Client: The target is mycothiol acetyltransferase from Lawsonella: MPELHCEIDFPAQLRAQAELVCAAALSHDGVEPLSEQAAALIWADSSDTLLHAWVADDGRLVGYGNVDARRIPTIECGVHPTARNQGWGEKLLRALLAAALRIGPSDTTTSTASTDGDESLDQRLMVWSHGDLRAARHLAERLNLERSRELLRMSCPTDSLIVNLPDLAPGIEILTLAEADARFGQDTMDAEMLHVNNAAFSWHPEQSGWTVDDILSHRQEPWFAPEECFVALVTDDTAHHRAQPQVAGFVWTKLHGVAEDTPVGAAGELYLVGVDPEIQGKRIGTVLTSLALRRLSARGVPELILYVEGDNAAALKVYERNGFTVARCDVAYRCDTDYSTLISAR

The starting design is a 94-residue minibinder: MSRESQEYIREFFRYIREYIRPVARQDERFRRAFERLDDLWDRTRGRPSEEFQRLWDEFEEAYGDFMERMYRQGNRRSVLELLFGGFSSPFRRR

Folding the sequences together gives this model.
């Protein structure tokens, strides 16, 4: 008889099995049940901001999920394909929701603090459903979970890419990040990119609130290549003749699947595009994305990908004109409902 | 182990073998354990055998050791990216 567990300590002998449940789900569904971040937590040291739930049958793991509560409690989970349609997905998710609501201190403090939108801005929890699978939609409806975000992966076969590089606006200079680093110094460029990122993504739950350490950690990634990234510099402020740059925007690219037998990579990603919202009317985002896509295409990767929020209609239209189509949707659900309506058995 | 547990392990391997194959190339011990299990699978056409159970145990241990080392070394690529060929969720590091 399978048994449900929910603990802060995840037995070390089950960690490899949890990874393999994720692999089996990916093989069956075509999409992973846990993100990179959530899967890494399988191997994390025990913590009071991390809970694990699993379903074991005769010592074998058939379902796994976790709650990462270091910020907004975030739930991701999956059930082995051979153990589905036995109610374990719902039991697993209910246990994770109950755990997330107990860890989330904003649930207890916000009930007395505000009558306006402050509590709704500080989401109580987030549940990710990668691939927007039909069974997950049905389960979300049963649990009264509300769709709050749609993150779209778009893809384009490289030989289908449509990009016309627009003329550069007056007062804008484009450099590779490597050229800009050499000209102005890496510390200066990191500070400028950080400013642009935090201005452009102030609303974003994962991208906002970066520090320079986030920039530095990305620069240390094996895939990070400053010669494959671009920055747009403002040159209009020549009256001051300062050596200090003003960055209007930047773009980073990422190669996937680089190996000895695949030296060009399996795909190229338009990884991060930031444009200073105070510098408008110069088509900086279009220029940067066109340059990055052309650079990735010239490398010879067979496929181009990117991620975009589903409610960003303007960006979707631009990428569709470039030849991108939606390949996948990941859905974040929220729960604004009182604990009693969701887990009334307690 | 029970017949049901052995069937579970075989069906589990059926789901993952093609996804694991490229990942296993990254570590000598893991690759050898996978290849023995993969070769047995081909020879038996996925039928149950006591040898499969023994090789599965070796594979699971080698896989667990490999994944723990990758995590402990601060590999910034996700375990899923290593496992699935690089097309991971867009979630940035926290």
């Amino acid at each position: 008889m399978p048994e449900l567990h929910c603990e802060i300590d995840f037995p070390a002998q089950l960690r490899a099995q949890a990874e393999l449940v994720c692999a089996a789900a990916l093989s069956h569904d075509g999409v992973e049940p846990l993100s990179e971040q959530a899967a890494a937590l399988i191997w994390a040291d025990s913590s009071d901001t991390l809970l694990h739930a699993w379903v074991a049958d005769d010592g074998r793991l058939v379902g796994y999920g976790n709650v990462d509560a270091r910020r907004i409690p975030t739930i991701e989970c999956g059930v082995h394909p051979t153990a589905r349609n036995q109610g374990w997905g719902e039991k697993l998710l209910r246990a994770l929701l109950a755990a997330a609501l107990r860890i989330g201190p904003s649930d207890t403090t916000t009930s007395t603090a505000s009558t306006d939108g402050d509590e709704s801005l500080d989401q109580r929890l987030m549940v990710w459903s990668h691939g927007d699978l039909r069974a997950a939609r049905h389960l979300a409806e049963r649990l009264n979970l509300e769709r709050s975000r749609e993150l779209l992966r778009m893809s384009c076969p490289t030989d289908s890419l449509i990009v016309n590089l627009p003329d550069l606006a007056p007062g804008i200079e484009i450099l590779t990040l490597a050229e800009a680093d050499a000209r102005f110094g890496q510390d200066t460029m990191d500070a400028e990119m950080l400013h642009v990122n935090n201005a452009a993504f102030s609303w974003h739950p994962e991208q906002s609130g970066w520090t320079v350490d986030d920039i530095l950690s990305h620069r240390q990634e094996p895939w990070f290549a400053p010669e494959e990234c671009f920055v747009a510099l403002v040159t209009d402020d020549t009256a001051h003749h300062r050596a200090q740059p003003q960055v209007a925007g930047f773009v980073w690219t990422k190669l996937h699947g680089v190996a000895e037998d695949t030296p060009v990579g399996a795909a190229g990603e338009l990884y991060l595009v930031g444009v200073d919202p105070e510098i408008q009317g110069k088509r900086i985002g279009t220029v940067l994305t066109s340059l990055a896509l052309r650079r990735l295409s010239a490398r010879g990767v067979p496929e181009l990908i990117l991620y975009v929020e589903g409610d960003n209609a303007a960006a979707l239209k631009v990428y569709e004109r470039n030849g991108f189509t939606v390949a996948r949707c990941d859905v974040a659900y929220r729960c604004d409902t009182d604990y009693s309506t969701l887990i009334s058995a307690r | 182990m029970s017949r049901e547990s052995q069937e579970y392990i075989r069906e589990f391997f059926r789901y993952i073998r093609e996804y694991i194959r490229p990942v296993a190339r990254q570590d000598e011990r893991f690759r050898r354990a996978f290849e023995r299990l993969d070769d047995l699978w081909d020879r038996t056409r996925g039928r149950p055998s006591e040898e499969f159970q023994r090789l599965w145990d070796e594979f699971e241990e080698a896989y667990g050791d490999f994944m723990e080392r990758m995590y402990r070394q601060g590999n910034r690529r996700s375990v899923l990216e290593l496992l699935f060929g690089g097309f991971s969720s867009p979630f940035r590091r926290r």

Where does it sit?

Consultant: Binder helices 1, 3 and 4 lie against a largely helical surface that includes target L20, A23, E36 and W43. The binder's tail reaches toward target H256 and Y307. All structures and binding effects here are computed predictions, not measurements.

Client: Binder Y19, in helix 1, rests against target L26 and S27. What does Y19R do?

Consultant: Computed binding stays about level, so the starting design remains the parent sequence, the one changes are made on. The arginine finds no stable partner, which suggests the ring's contacts are dispensable.

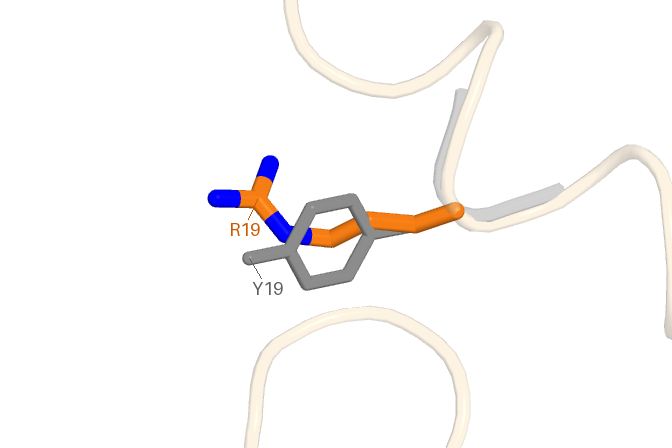
Y19R, with the old side chain in gray overlaid on the new pose in orange; target residues, otherwise blue, are too distant to appear. The close-ups each come from a single predicted structure, whose polar contacts are dashed; some don't hold up in repeat predictions, and the text doesn't count them.

Client: In helix 4, L80 grazes target C22, E36 and A39, while E81 sits near the like-charged E36. How about L80W+E81R?

Consultant: The design ties with the parent sequence in silico and is set aside. The tryptophan lies against target E36 and A39, and the arginine has no lasting contact. Contacts lost elsewhere, including binder R72's salt bridge to target D45, may offset any gain.

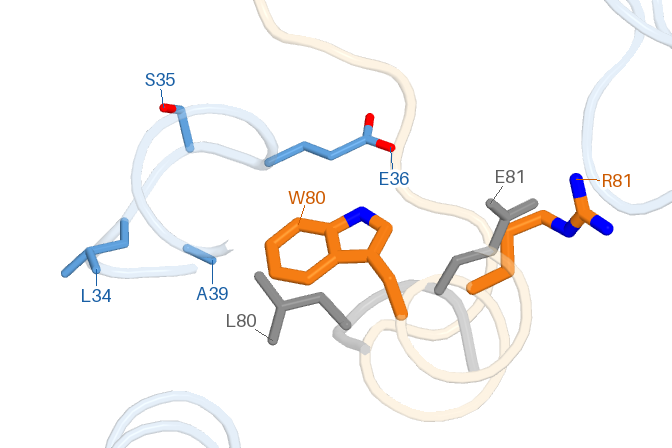
L80W+E81R beside target L34, S35, E36 and A39, with the old binder overlaid on the new pose.

Client: E68, in helix 3, only brushes target W43. What happens with E68I?

Consultant: Predicted binding hardly moves, and E68 stays. The design's placement on the target is uncertain, so contacts offer no explanation.

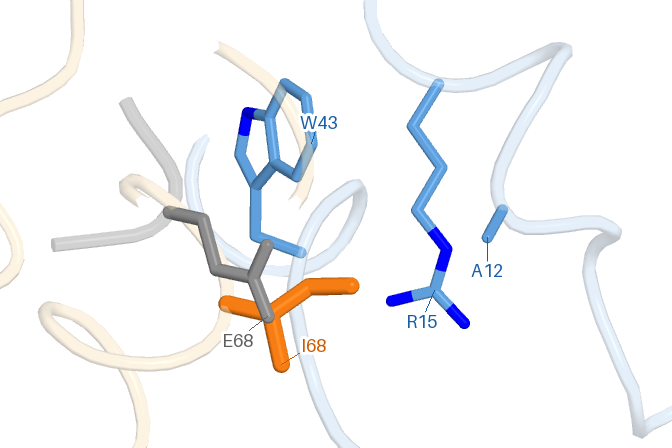
E68I with target A12, R15 and W43.

Client: And E81T alone, replacing that glutamate near target E36?

Consultant: It underperforms in silico and is dropped. Removing a like charge might be expected to help, but without a reliable pose the loss is unexplained.

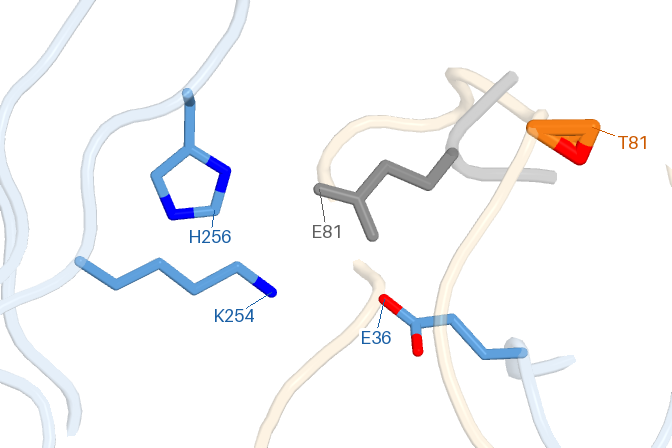
E81T laid onto the earlier pose, with target E36, K254 and H256.

Client: F12, in helix 1, contacts target L20, V21, A24 and H80. How does F12M fare?

Consultant: Computed binding goes up sharply, and this becomes the parent sequence. Methionine keeps target L20, V21 and H80 but gives up A24. Its flexible side chain may fit this mostly nonpolar patch more comfortably than a rigid ring, though the contacts alone don't explain so large a gain.

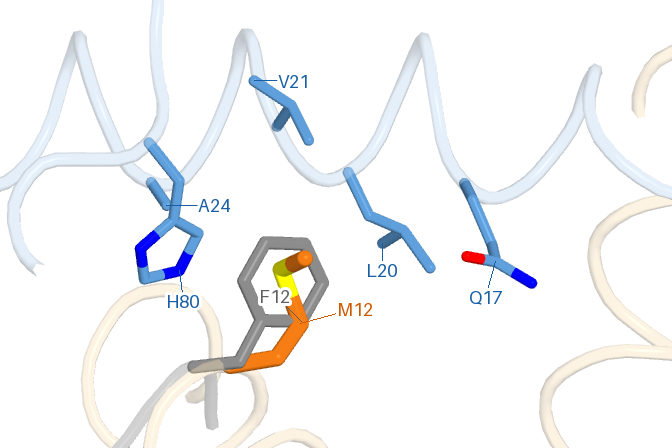
F12M among target Q17, L20, V21, A24 and H80.

Client: With M12 in place, binder Y19 still leans on target L26 and S27. What does Y19R do here?

Consultant: This design is predicted to bind better, and the change is kept. Arginine now lies along target A23 and L26 and hydrogen-bonds to S27. Since the same change is neutral alongside F12, M12 may let the helix settle where the arginine can engage.

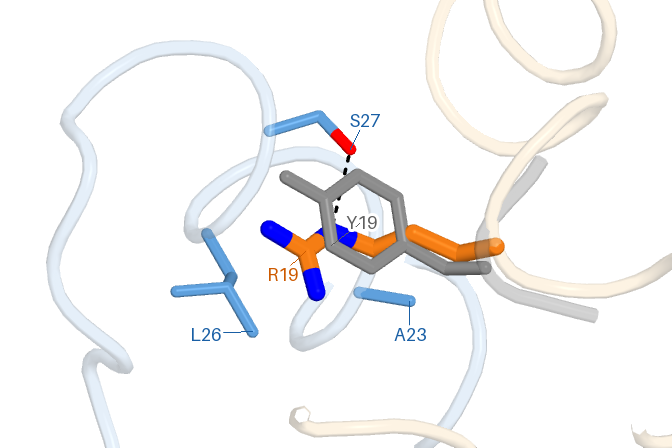
Y19R with target A23, L26 and S27.

Client: Y63, in helix 3, touches target A16, E19 and L20 and hydrogen-bonds to E19. What about Y63F?

Consultant: It outperforms the parent sequence in silico and replaces it. The ring keeps those neighbors without the hydrogen bond, while binder I20, M67 and R76 gain contacts with target L20, E19 and A40, respectively. Burying a hydroxyl costs it its water partners, so a plain ring may sit more easily here.

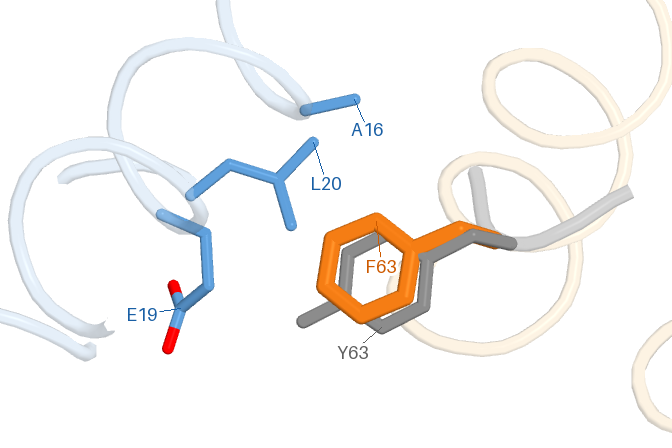
Y63F against target A16, E19 and L20.

Client: Binder E68 now rests on target W43. What comes of E68V?

Consultant: Computed binding goes down, so E68 remains. Valine also touches W43, leaving the contacts uninformative. Its weak preference for helices could matter, although the similarly branched isoleucine is tolerated in the starting design.

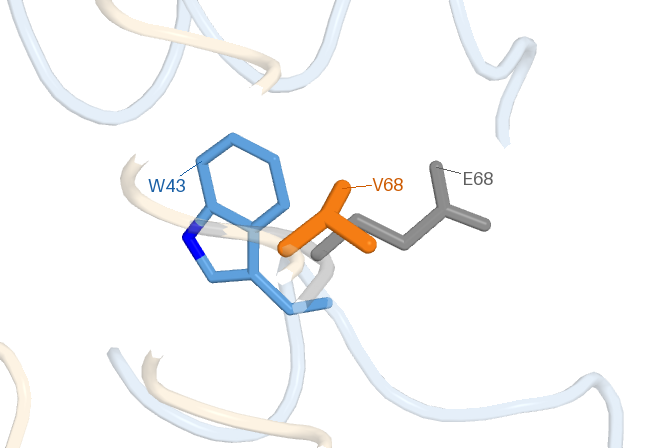
E68V next to target W43.

Client: Y8, in helix 1, contacts target Q17, R60, L61 and V62, hydrogen-bonding to Q17 and the L61 backbone. L83, in helix 4, meets target E19 and A23. How does Y8T+L83Y do?

Consultant: The pair is predicted to bind worse and is discarded. Threonine holds no consistent contact, and the new tyrosine only skims target D261. The binder shifts, losing further helix 1 contacts. Removing the Y8 anchor is a plausible cause, but either change could be responsible.

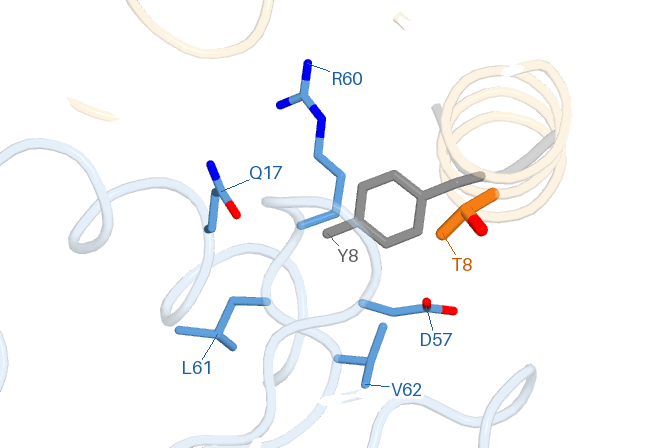
Y8T with target Q17, D57, R60, L61 and V62.

Client: In the tail, G86 makes a backbone hydrogen bond to target H256. What about G86D?

Consultant: There is little difference in computed binding, and glycine stays. Aspartate forms a salt bridge with target R153 but also approaches the negative E32, so attraction and repulsion may cancel.

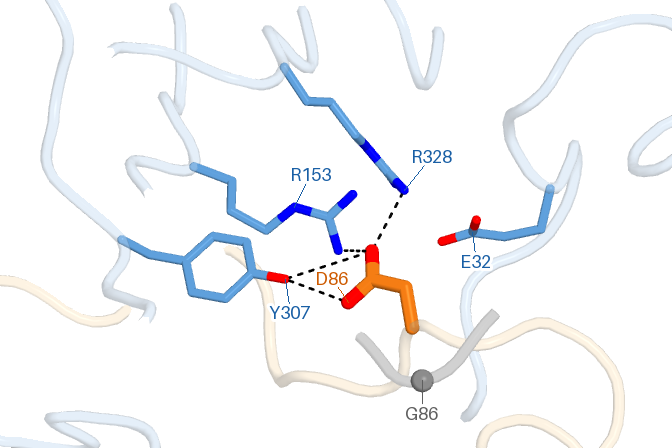
G86D near target E32, R153, Y307 and R328, with the old binder overlaid on the new pose.

Client: Y15, in helix 1, lies against target A24, H28, H80 and P81, with a backbone hydrogen bond to S27. And Y15F?

Consultant: It is predicted to bind about equally well, so the parent sequence stands. Phenylalanine preserves those contacts and adds target T82, suggesting that the hydroxyl contributes little.

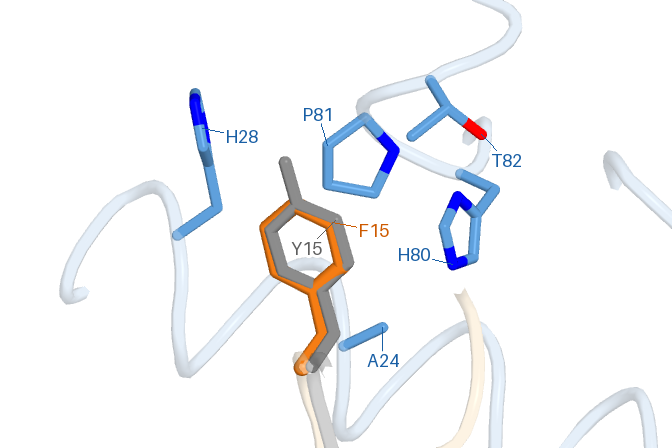
Y15F among target A24, H28, H80, P81 and T82.

Client: In the tail, F87 touches target R153, H256, A267 and I305, and F91 touches target Q207. What does F87V+F91Y give?

Consultant: A draw in silico, and neither change is kept. Valine retains only target H256, while tyrosine moves to target Q37, W128 and E206. Losses and gains may balance, or these tail contacts may matter little.

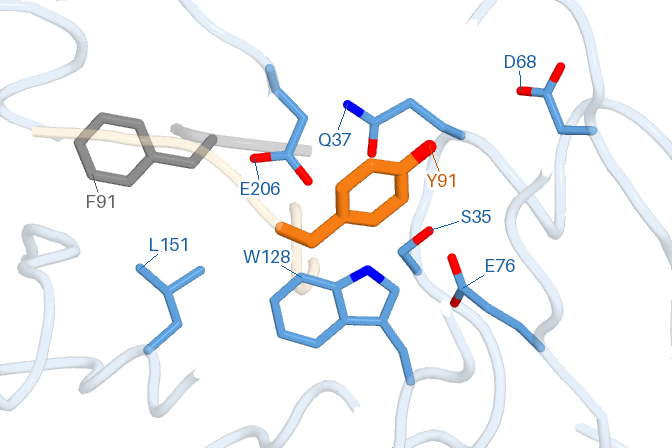
F91Y with target residues including Q37, W128 and E206, the old binder overlaid on the new pose.

Client: M67, in helix 3, sits against target E19 and W43. How does M67N turn out?

Consultant: This design underperforms in silico, so methionine stays. Asparagine hydrogen-bonds to target E19 and still touches W43, but binder Y8 loses its bond to target Q17 and its packing against L61 and V62. A short polar side chain probably replaces methionine's nonpolar bulk poorly, altering how the binder sits.

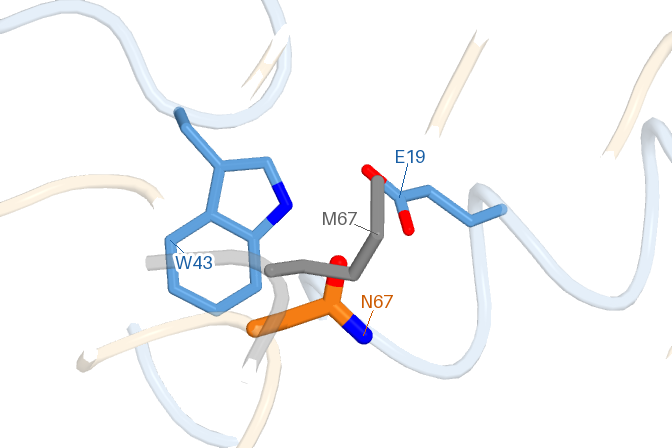
M67N beside target E19 and W43.

Client: Tail residue R92 contacts target W128 and forms a salt bridge with target E206. What about R92W?

Consultant: Computed binding is essentially unchanged, and R92 is retained. Tryptophan settles against target Q207 instead, while binder F87 leaves target H256 and I305. The salt bridge appears not to be essential.

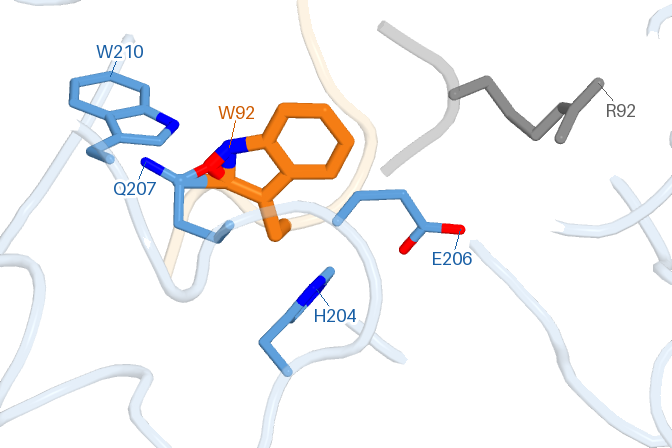
R92W near target H204, E206, Q207 and W210, with the old binder overlaid on the new pose.

Client: Binder E81, still near target E36, also pairs with target K254. What if E81W+R92L replaces both it and that tail arginine?

Consultant: The design roughly matches the parent sequence in silico and is not carried forward. Tryptophan meets target H256, G257 and A266, and leucine meets Q207. New packing may compensate for the lost salt bridges.

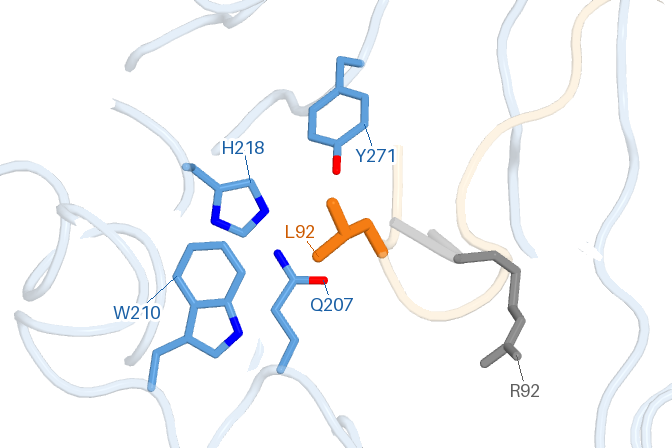
R92L near target Q207, W210, H218 and Y271, with the old binder overlaid on the new pose.

Client: In helix 4, R76 touches target A40 and L80 touches target E36. What does R76Y+L80A do?

Consultant: Computed binding goes up, and both changes are kept. Tyrosine hydrogen-bonds to target E19 and nestles among E36, A39, A40 and W43, while alanine scarcely reaches E36. The ring may fill space that the smaller neighbor frees, but their contributions can't be separated.

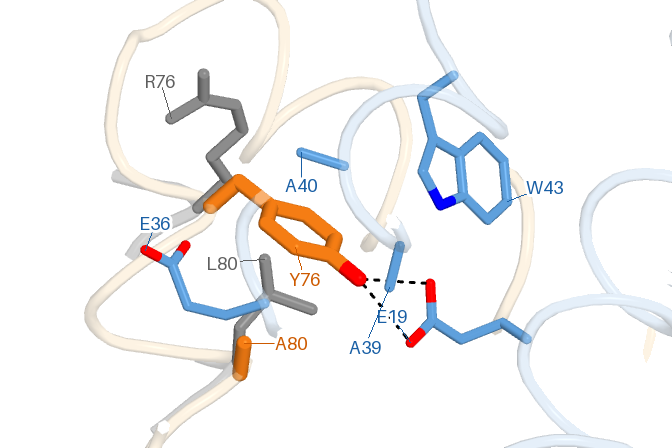
R76Y+L80A with target E19, E36, A39, A40 and W43.

Client: Which design comes out best overall?

Consultant: The one carrying F12M+Y19R+Y63F+R76Y+L80A, which has a confidently modelled interface and is predicted to bind far better than the start: MSRESQEYIREMFRYIRERIRPVARQDERFRRAFERLDDLWDRTRGRPSEEFQRLWDEFEEAFGDFMERMYRQGNYRSVAELLFGGFSSPFRRR

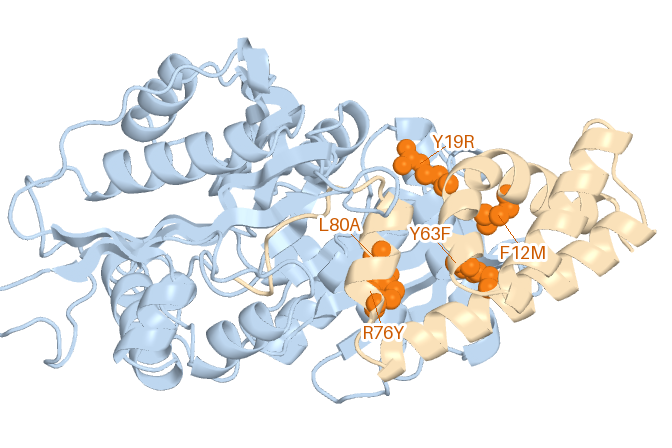
The final complex, with the target pale blue, the binder pale orange and side chains that differ from the start as orange spheres.

Client: So what does this target want from a binder?

Consultant: The predictions favor well-fitted nonpolar side chains around the target helix running from A16 to A24. On the binder, that means flexible methionine at 12, phenylalanine over tyrosine at 63, and methionine over asparagine at 67. Either ring serves at 15. With M12 present, arginine suits 19, beside target L26. Tyrosine at 76, paired with alanine at 80, extends the interface across target E19, A40 and W43.

They argue against valine at binder position 68, threonine at 81, and Y8T+L83Y, so Y8, with its hydrogen bonds and packing, is prudent to keep. The tail changes at 86, 87, 91 and 92 leave computed binding about level. The predicted gains lie in the binder's helices, where fit seems to count for more than simply adding a hydrogen bond.